User: This antibody Fv is designed against an RNA-binding S4 domain-containing protein from an Acidobacteriota bacterium.

Target: MRLDLYLKNTRLVKRRSSAKAAVLDGAVLVNGHPGKPGKEVRAGDLLLILEEDGAPVLIRVLREALRPVPKGKEGEFFAVEGGEK

Starting design: VH: EVQLQQFGAELVKPGASVKISCKASGYTFTSYVIDWVKQSHGKSLEWIGDILSDGTSTVYNQKFKGKATLTVDKSSSTAYMELRSLTSEDTAIYYCARRGLIDMDHWGQGTSVTVSS VL: DIVMTQSPSSLSVSAGEKVTMSCKSSQSVTIGRYGRRWLAWYQQKPGQPPKLLISGASTRYSGVPDRFTGSGSGTDFTLTISSVQAEDLAVYYCQNSATDTLTFGAGTKLELK

Here is the predicted structure of the unmutated complex.
């Protein structure tokens, strides 16, 4: 599925920023490379989300999010992974 | 502590292949990308490609497609690079490096590959 | 591919002097409304692997002394060492990560006289 839609439906990008705008600003890496809005996202992919004012967040994609993810169900769609500092 | 262990030297004949290992320790191997970098005799660095450490995604520098093959063994936390059809132009030091957030934050000591006639 | 051009190719200075070296990219490595800079600096001492000094053009990696300063944007970047010390003898490389192919400059060799 599209990267920008995945980010929108999972709400991994801050509410003030659209998912497409965040990707175009270089705030999202897919498997270590800058993402594009139409980039295909698959289970197993690593997403690095670079927050404007916060710590980077590393995400493992678990499955597609074709609809907005219900609150409290995010763990079925992605896992927050810890990077060792 | 984060470590990437490489063995120091390989002497090989033209036309042969070599497989270089990079054993990772001190961190969660599958959460990182591993880069491979070539440094020819006293010269600049060339990025060969990278591999997601679960083995599911690779990206190659177009220059090295057909020359290099990147693989991982998750169970031993080891990344591999195979170089095929070796020529004197392949004589170099080959580094593996962990991609931290966006840049290569830990490097192996390098494997010196010498292709002799 | 983005070509990274470093200058000068070498410098010879006395300990305590300030040095400045240049890295220029063939395309902008600064993107987005916040000006993300996809530029890294590495230090390689003789007989050692490269070591990350600077990420994002200006952010020092953990443990890097504050005498190392990265700056610049767009296509023009600078690494400055405010007071060179003996342990700074190395080759310094800049690296682009703005595109799918990562590219390095040819390096600037710092020698102490």

How does it sit?

Model: All structures and effects here come from computation, with no experimental measurement behind them. H: and L: mark the binder's heavy and light chains, each numbered sequentially, and unprefixed residues belong to the target.

The heavy chain meets the target's N31–H33 loop through H:V33, H:W47, H:D50, H:V59 and H:R99. H:L52, H:L101 and H:I102 rest on the strand leucines L46, L48 and L29, respectively. CDR-H1 hydrogen-bonds to R60, E81 and E84, and H:D54 forms a salt bridge with R60. On the light chain, CDR-L1 covers D25–A27, L29, P34, L50 and E52. Each variant is compared with the parent, the best design so far.

User: What does L:R36V do?

Model: It is disfavored by the calculation. This CDR-L1 arginine lies against G26, A27 and L50 and hydrogen-bonds to the L50 backbone. With valine, no reliable binding pose emerges. A short, nonpolar side chain probably cannot provide the same reach or hydrogen bonding.

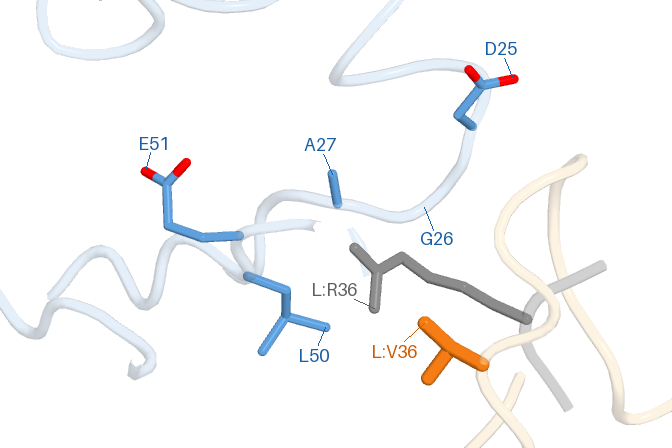
L:R36V near target G26, A27 and L50, with the old side chain gray, the new one orange and target residues blue. These views use one predicted model apiece and draw its polar contacts as dashes; the text goes by what most predictions agree on, which may be fewer bonds.

User: And H:V33I, in CDR-H1?

Model: Predicted affinity is essentially unchanged. Isoleucine sits against N31 as valine does, while the packing of H:D50 on H33 and H:I102 on L29 drops away. The site seems to tolerate an extra carbon without profiting from it.

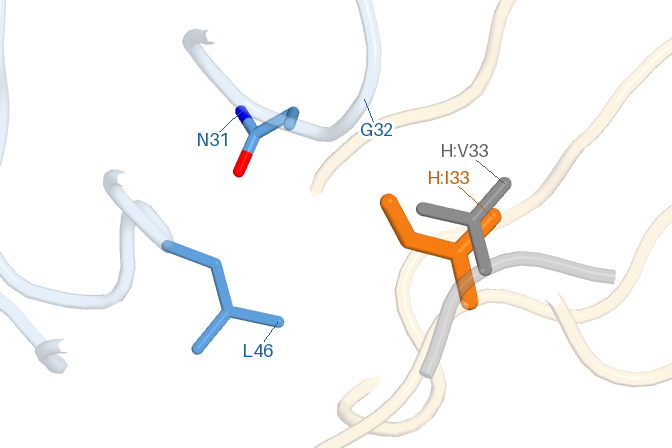
H:V33I beside target N31, G32 and L46.

User: How about H:S31T with H:L52D?

Model: The calculation strongly disfavors the pair. In the parent, H:S31 hydrogen-bonds to E81 and H:L52, in CDR-H2, leans on L46. The variant has no dependable pose. Putting a carboxylate against a leucine is a plausible cost, but the two swaps cannot be separated.

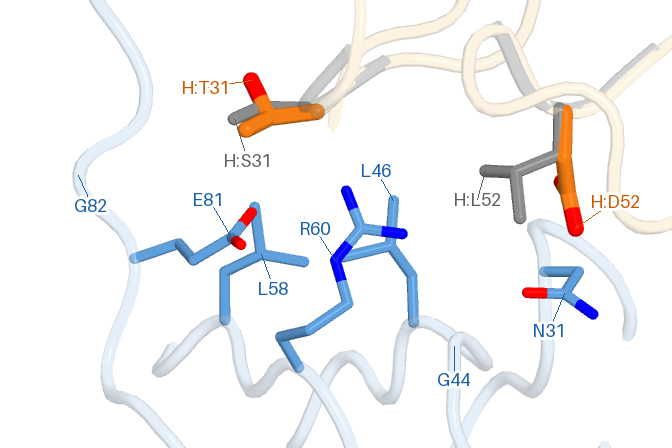
H:S31T and H:L52D laid onto the parent's pose, with target N31, L46, R60 and E81.

User: What comes of H:Y27D plus H:R98Y?

Model: They are neither favored nor disfavored. Position H:27 in CDR-H1 has no stable target contact with either residue. H:R98 in CDR-H3 has none either, and its tyrosine replacement only grazes K85. Elsewhere, H:L52 picks up N31 and H:I102 loses L29. Both swaps seem too peripheral to matter much.

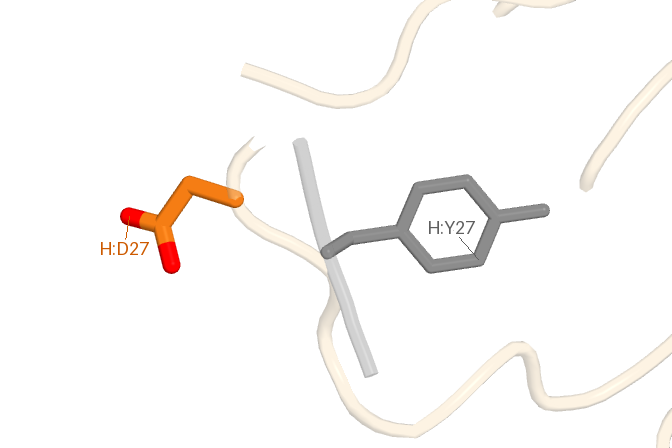
H:Y27D, with the old binder laid onto the new pose and no target residue close enough to draw.

User: And H:Y32R together with H:L52F?

Model: This variant is expected to reduce affinity sharply. The parent's H:Y32 hydrogen-bonds to E84 and its H:L52 contacts L46, whereas the variant cannot be placed with confidence. Phenylalanine might be too bulky there, or arginine a poor substitute for the ring. Both pairs that replace H:L52 fare badly, which suggests the leucine matters without proving it.

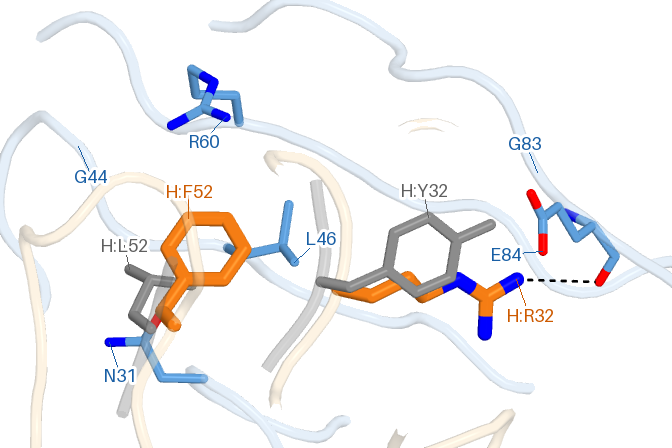
H:L52F and H:Y32R with target N31, L46, R60 and E84.

User: What happens with L:W38S?

Model: The calculation is indifferent to it. The CDR-L1 tryptophan covers G26, L29 and P34, while serine makes no lasting contact. L:R36 also loses A27 and its bond to the L50 backbone, and H:I102 loses L29. L:I31 gains contact with G26, but that hardly explains why so many losses cost so little.

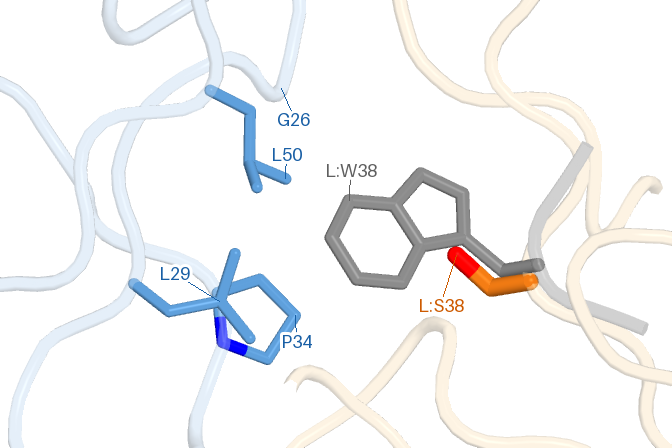
L:W38S with target G26, L29, P34 and L50.

User: What about L:Y34K?

Model: This swap is expected to enhance affinity, and the variant becomes the parent. The CDR-L1 tyrosine simply rests against E52. Lysine keeps that contact and adds a salt bridge, so the gain probably comes from giving this acidic loop residue a positive partner.

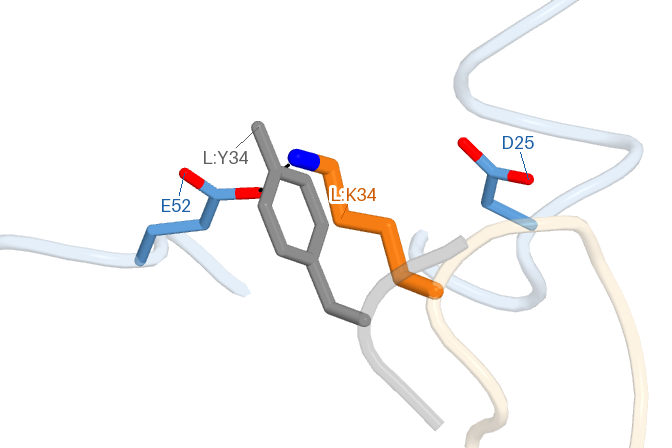
L:Y34K near target D25 and E52.

User: How does H:I102V fare?

Model: No real change in affinity is expected, so isoleucine stays. Both residues touch L29 from CDR-H3, suggesting that the smaller branched side chain is enough for this hydrophobic contact.

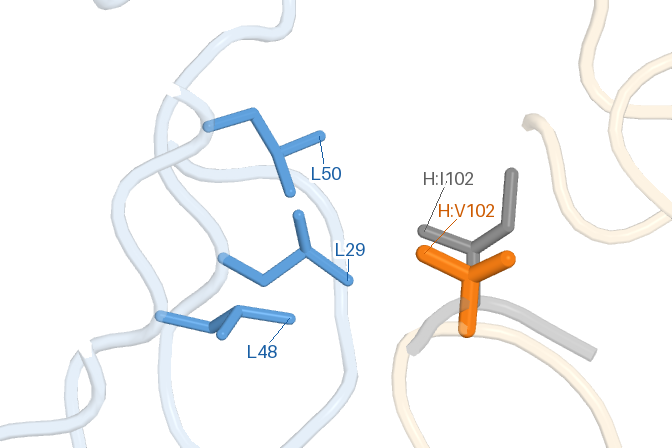
H:I102V facing target L29, L48 and L50.

User: And H:T56R, in CDR-H2?

Model: It comes out level with the parent and is not kept. Threonine only brushes G44, whereas arginine hydrogen-bonds to the A43 backbone. A bond at the rim, made by a flexible side chain in competition with water, may be worth little.

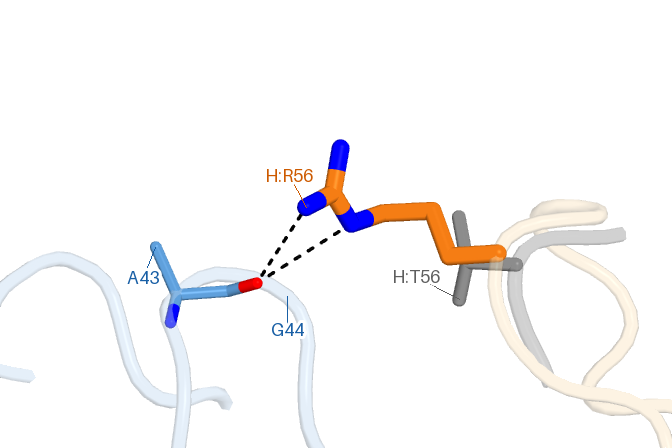
H:T56R beside target A43 and G44.

User: What do H:D54N and L:R33A do together?

Model: They are favored by the calculation, and both pass into the new parent. In CDR-H2, H:54 exchanges its salt bridge with R60 for a hydrogen bond to the G44 backbone. Unlike aspartate, asparagine has an amide that can donate to a carbonyl. In CDR-L1, alanine preserves the bond from the L:33 backbone to D25, which needs no particular side chain. This variant alone cannot show which swap helps.

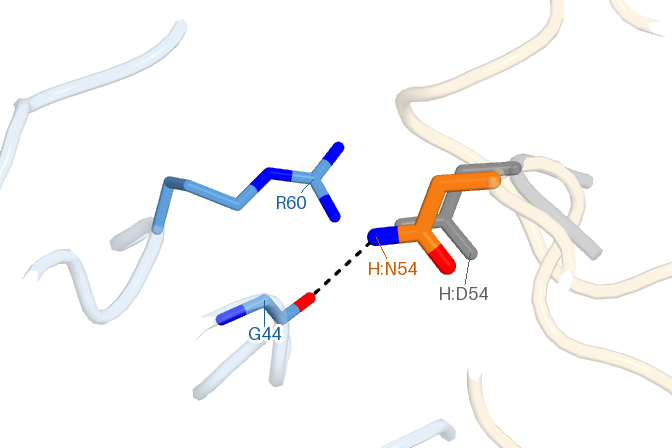
H:D54N with target G44 and R60.

User: What if L:A33R puts the arginine back?

Model: Predicted affinity holds steady, and the parent keeps alanine. Arginine adds a salt bridge with D25 to the backbone bond, with no evident benefit. Since the side chain here makes little difference, the previous gain most likely belongs to H:D54N.

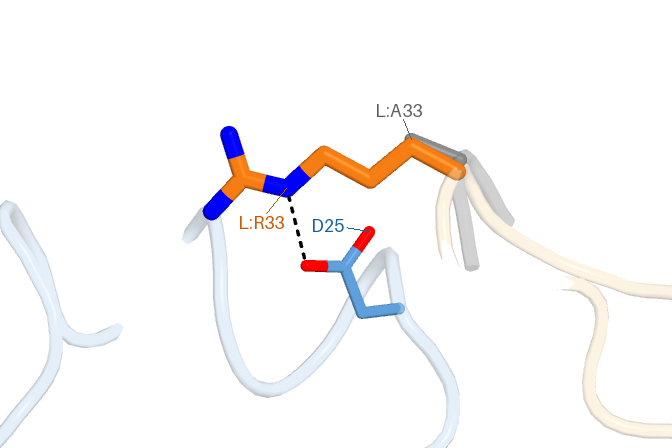
L:A33R next to target D25.

User: How about L:R36Y with L:W38K?

Model: The combination is expected to reduce affinity. Tyrosine retains arginine's packing on G26, A27 and L50, but trades a hydrogen bond to the D25 backbone for packing on D25 and a bond to R16. Lysine merely skims G26, L29 and L50, in place of tryptophan's cover of G26, L29 and P34. L:I31 gains G26, and H:L101 loses P56. Removing the arginine or placing a charge by the nonpolar patch could each be responsible.

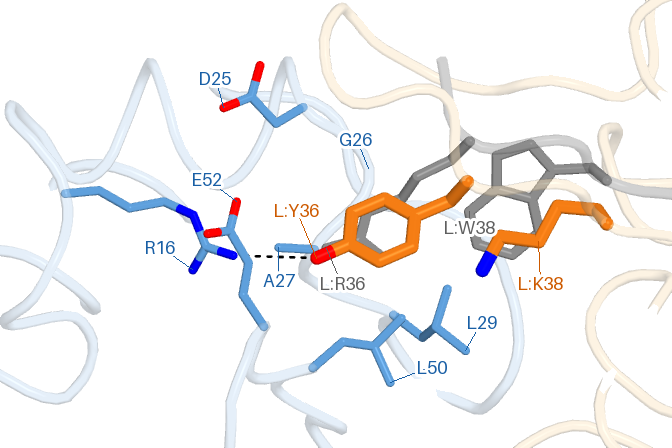
L:R36Y and L:W38K with target R16, D25, G26, A27, L29 and L50.

User: And L:W38F by itself?

Model: The calculation favors it, making this the new parent. Phenylalanine preserves the contacts with G26, L29 and P34, and L:I31 now settles against G26 and P34 too. The smaller ring may leave room for that neighbor while still covering the patch. Serine also lets L:I31 in but covers nothing itself, which could be why it only breaks even.

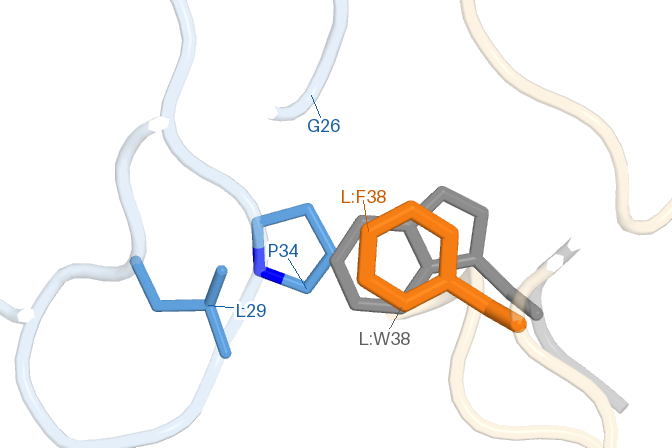
L:W38F against target G26, L29 and P34.

User: What is the effect of H:R99V?

Model: A reduction in affinity is expected. The arginine reaches from CDR-H3 to hydrogen-bond with the G32 backbone, and valine finds no consistent contact. The loss of that long hydrogen-bond donor is the likely cause.

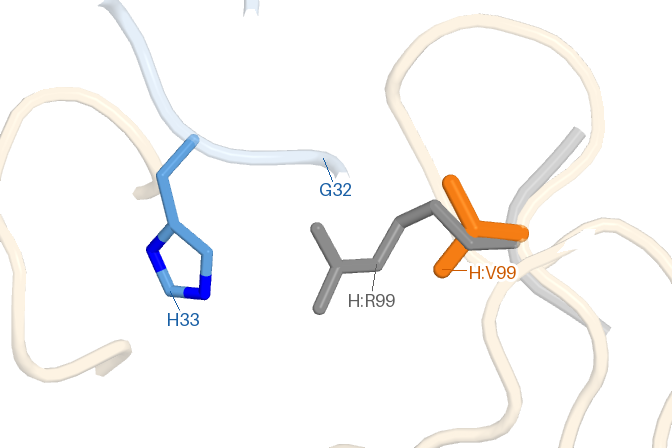
H:R99V near target G32 and H33.

User: And H:L101P, in the same loop?

Model: The calculation shows no preference, so leucine remains. It lies on L48 and P56, while proline makes only glancing contact with L29 and L48. Its neighbor H:I102 gains L50, which may compensate.

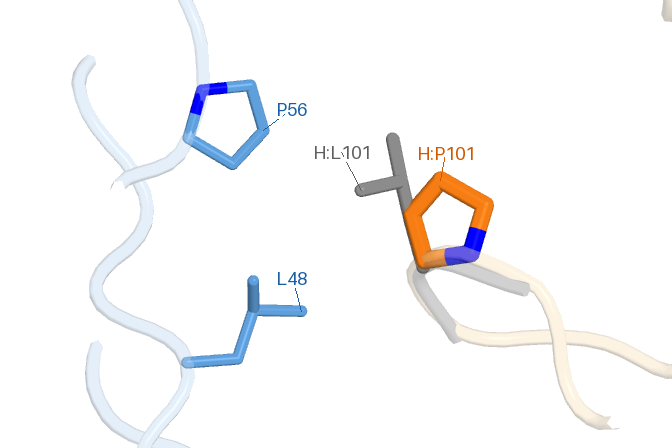
H:L101P with target L48 and P56.

User: What about H:Y32T with H:S57D?

Model: Expected affinity stays about the same, and neither swap is kept. In this parent H:Y32 is only loosely in touch with L46 and E84, and threonine still grazes L46. In CDR-H2, aspartate hydrogen-bonds to N31 just as H:S57 does. H:L52 gains N31, while H:S31 loses its bond to E81. Exchanging a marginal ring and preserving the N31 bond apparently changes little overall.

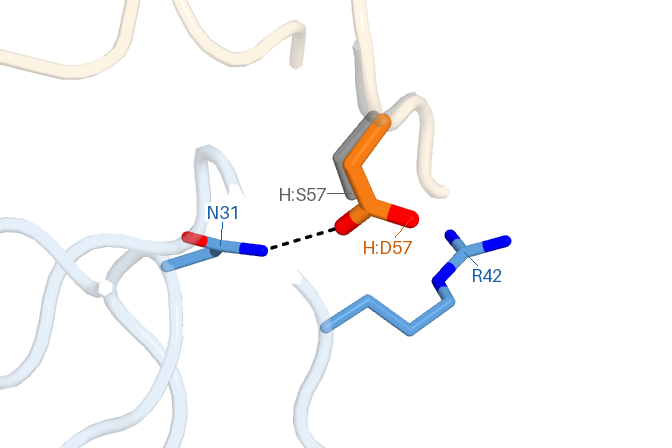
H:S57D beside target N31 and R42.

User: How does L:I31L compare?

Model: It is neutral in the calculation, and isoleucine stays. Both isomers fit against G26 and P34, and H:D50 regains its packing on H33. Nonpolar bulk seems to count for more than exact branching at this CDR-L1 position.

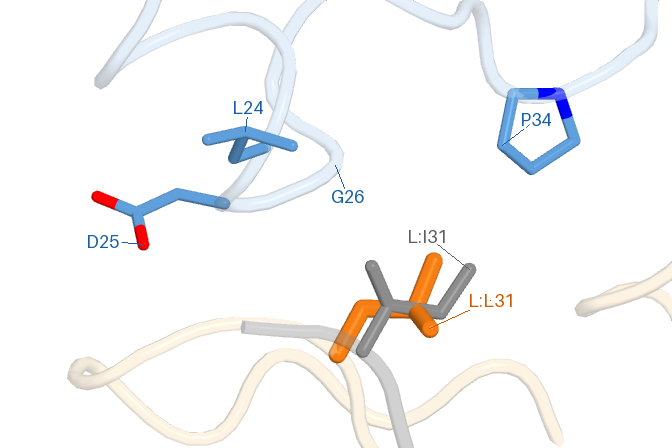
L:I31L near target L24, D25, G26 and P34.

User: What does H:V33D do?

Model: It is heavily disfavored by the calculation. Valine sits against N31, but aspartate has only faint contact with N31, G32 and L46, and the bond from H:S57 to N31 disappears. Given that isoleucine is tolerated, the likely problem is a charge shielded from water in a site suited to nonpolar side chains.

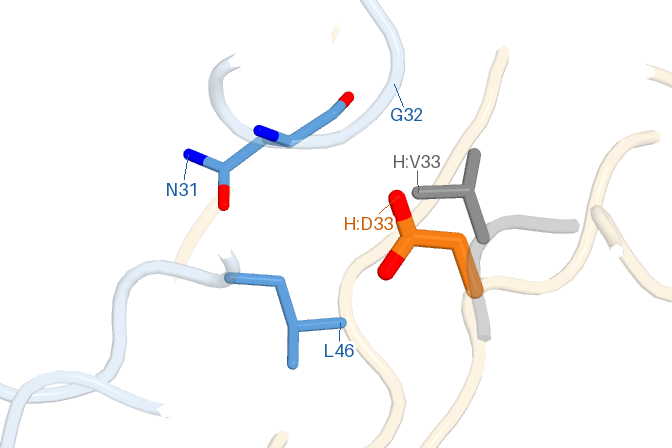
H:V33D with target N31, G32 and L46.

User: Which design is best overall?

Model: It is the one carrying H:D54N, L:R33A, L:Y34K and L:W38F. Its modelled interface is confident, and it is expected to have much higher affinity than the starting design.

Final design: VH: EVQLQQFGAELVKPGASVKISCKASGYTFTSYVIDWVKQSHGKSLEWIGDILSNGTSTVYNQKFKGKATLTVDKSSSTAYMELRSLTSEDTAIYYCARRGLIDMDHWGQGTSVTVSS VL: DIVMTQSPSSLSVSAGEKVTMSCKSSQSVTIGAKGRRFLAWYQQKPGQPPKLLISGASTRYSGVPDRFTGSGSGTDFTLTISSVQAEDLAVYYCQNSATDTLTFGAGTKLELK

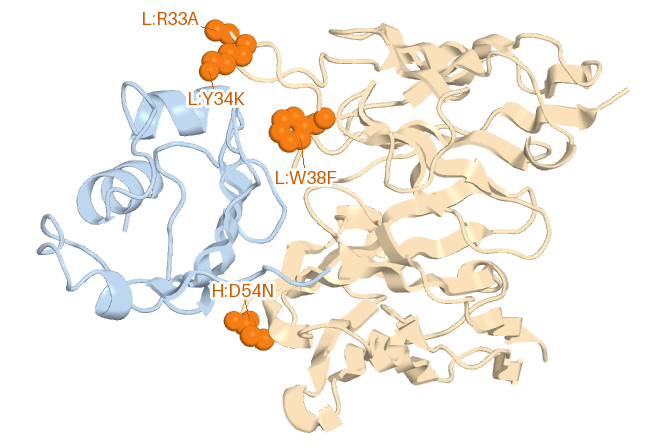
The whole final complex, with the target pale blue, the binder pale orange and side chains that differ from the start as orange spheres.

User: So what does this target want from a binder?

Model: On the light chain, the predictions favor a positive side chain at L:34 to pair with E52, and phenylalanine at L:38 with an aliphatic neighbor at L:31 to cover G26, L29 and P34. They support keeping L:R36 for its packing and its bonds to the target backbone, even though it lies near the like-charged R16.

On the heavy chain, they favor a small branched hydrophobe at H:33 against N31, arginine at H:99 for the G32 backbone, and probably a neutral amide at H:54 for the G44 backbone. H:L52 on L46 looks worth preserving, although it is only ever changed in pairs. H:W47, H:D50 and H:V59 meet H33, but no variant tests them.

There is more freedom at H:56, H:101, H:102 and L:33, and extra polar contacts at H:56 and L:33 bring no predicted gain. The calculations argue most firmly against aspartate at H:33. They also count against shortening L:R36 or H:R99 to valine and, less certainly, against placing charges on the nonpolar surfaces facing H:52 and L:38.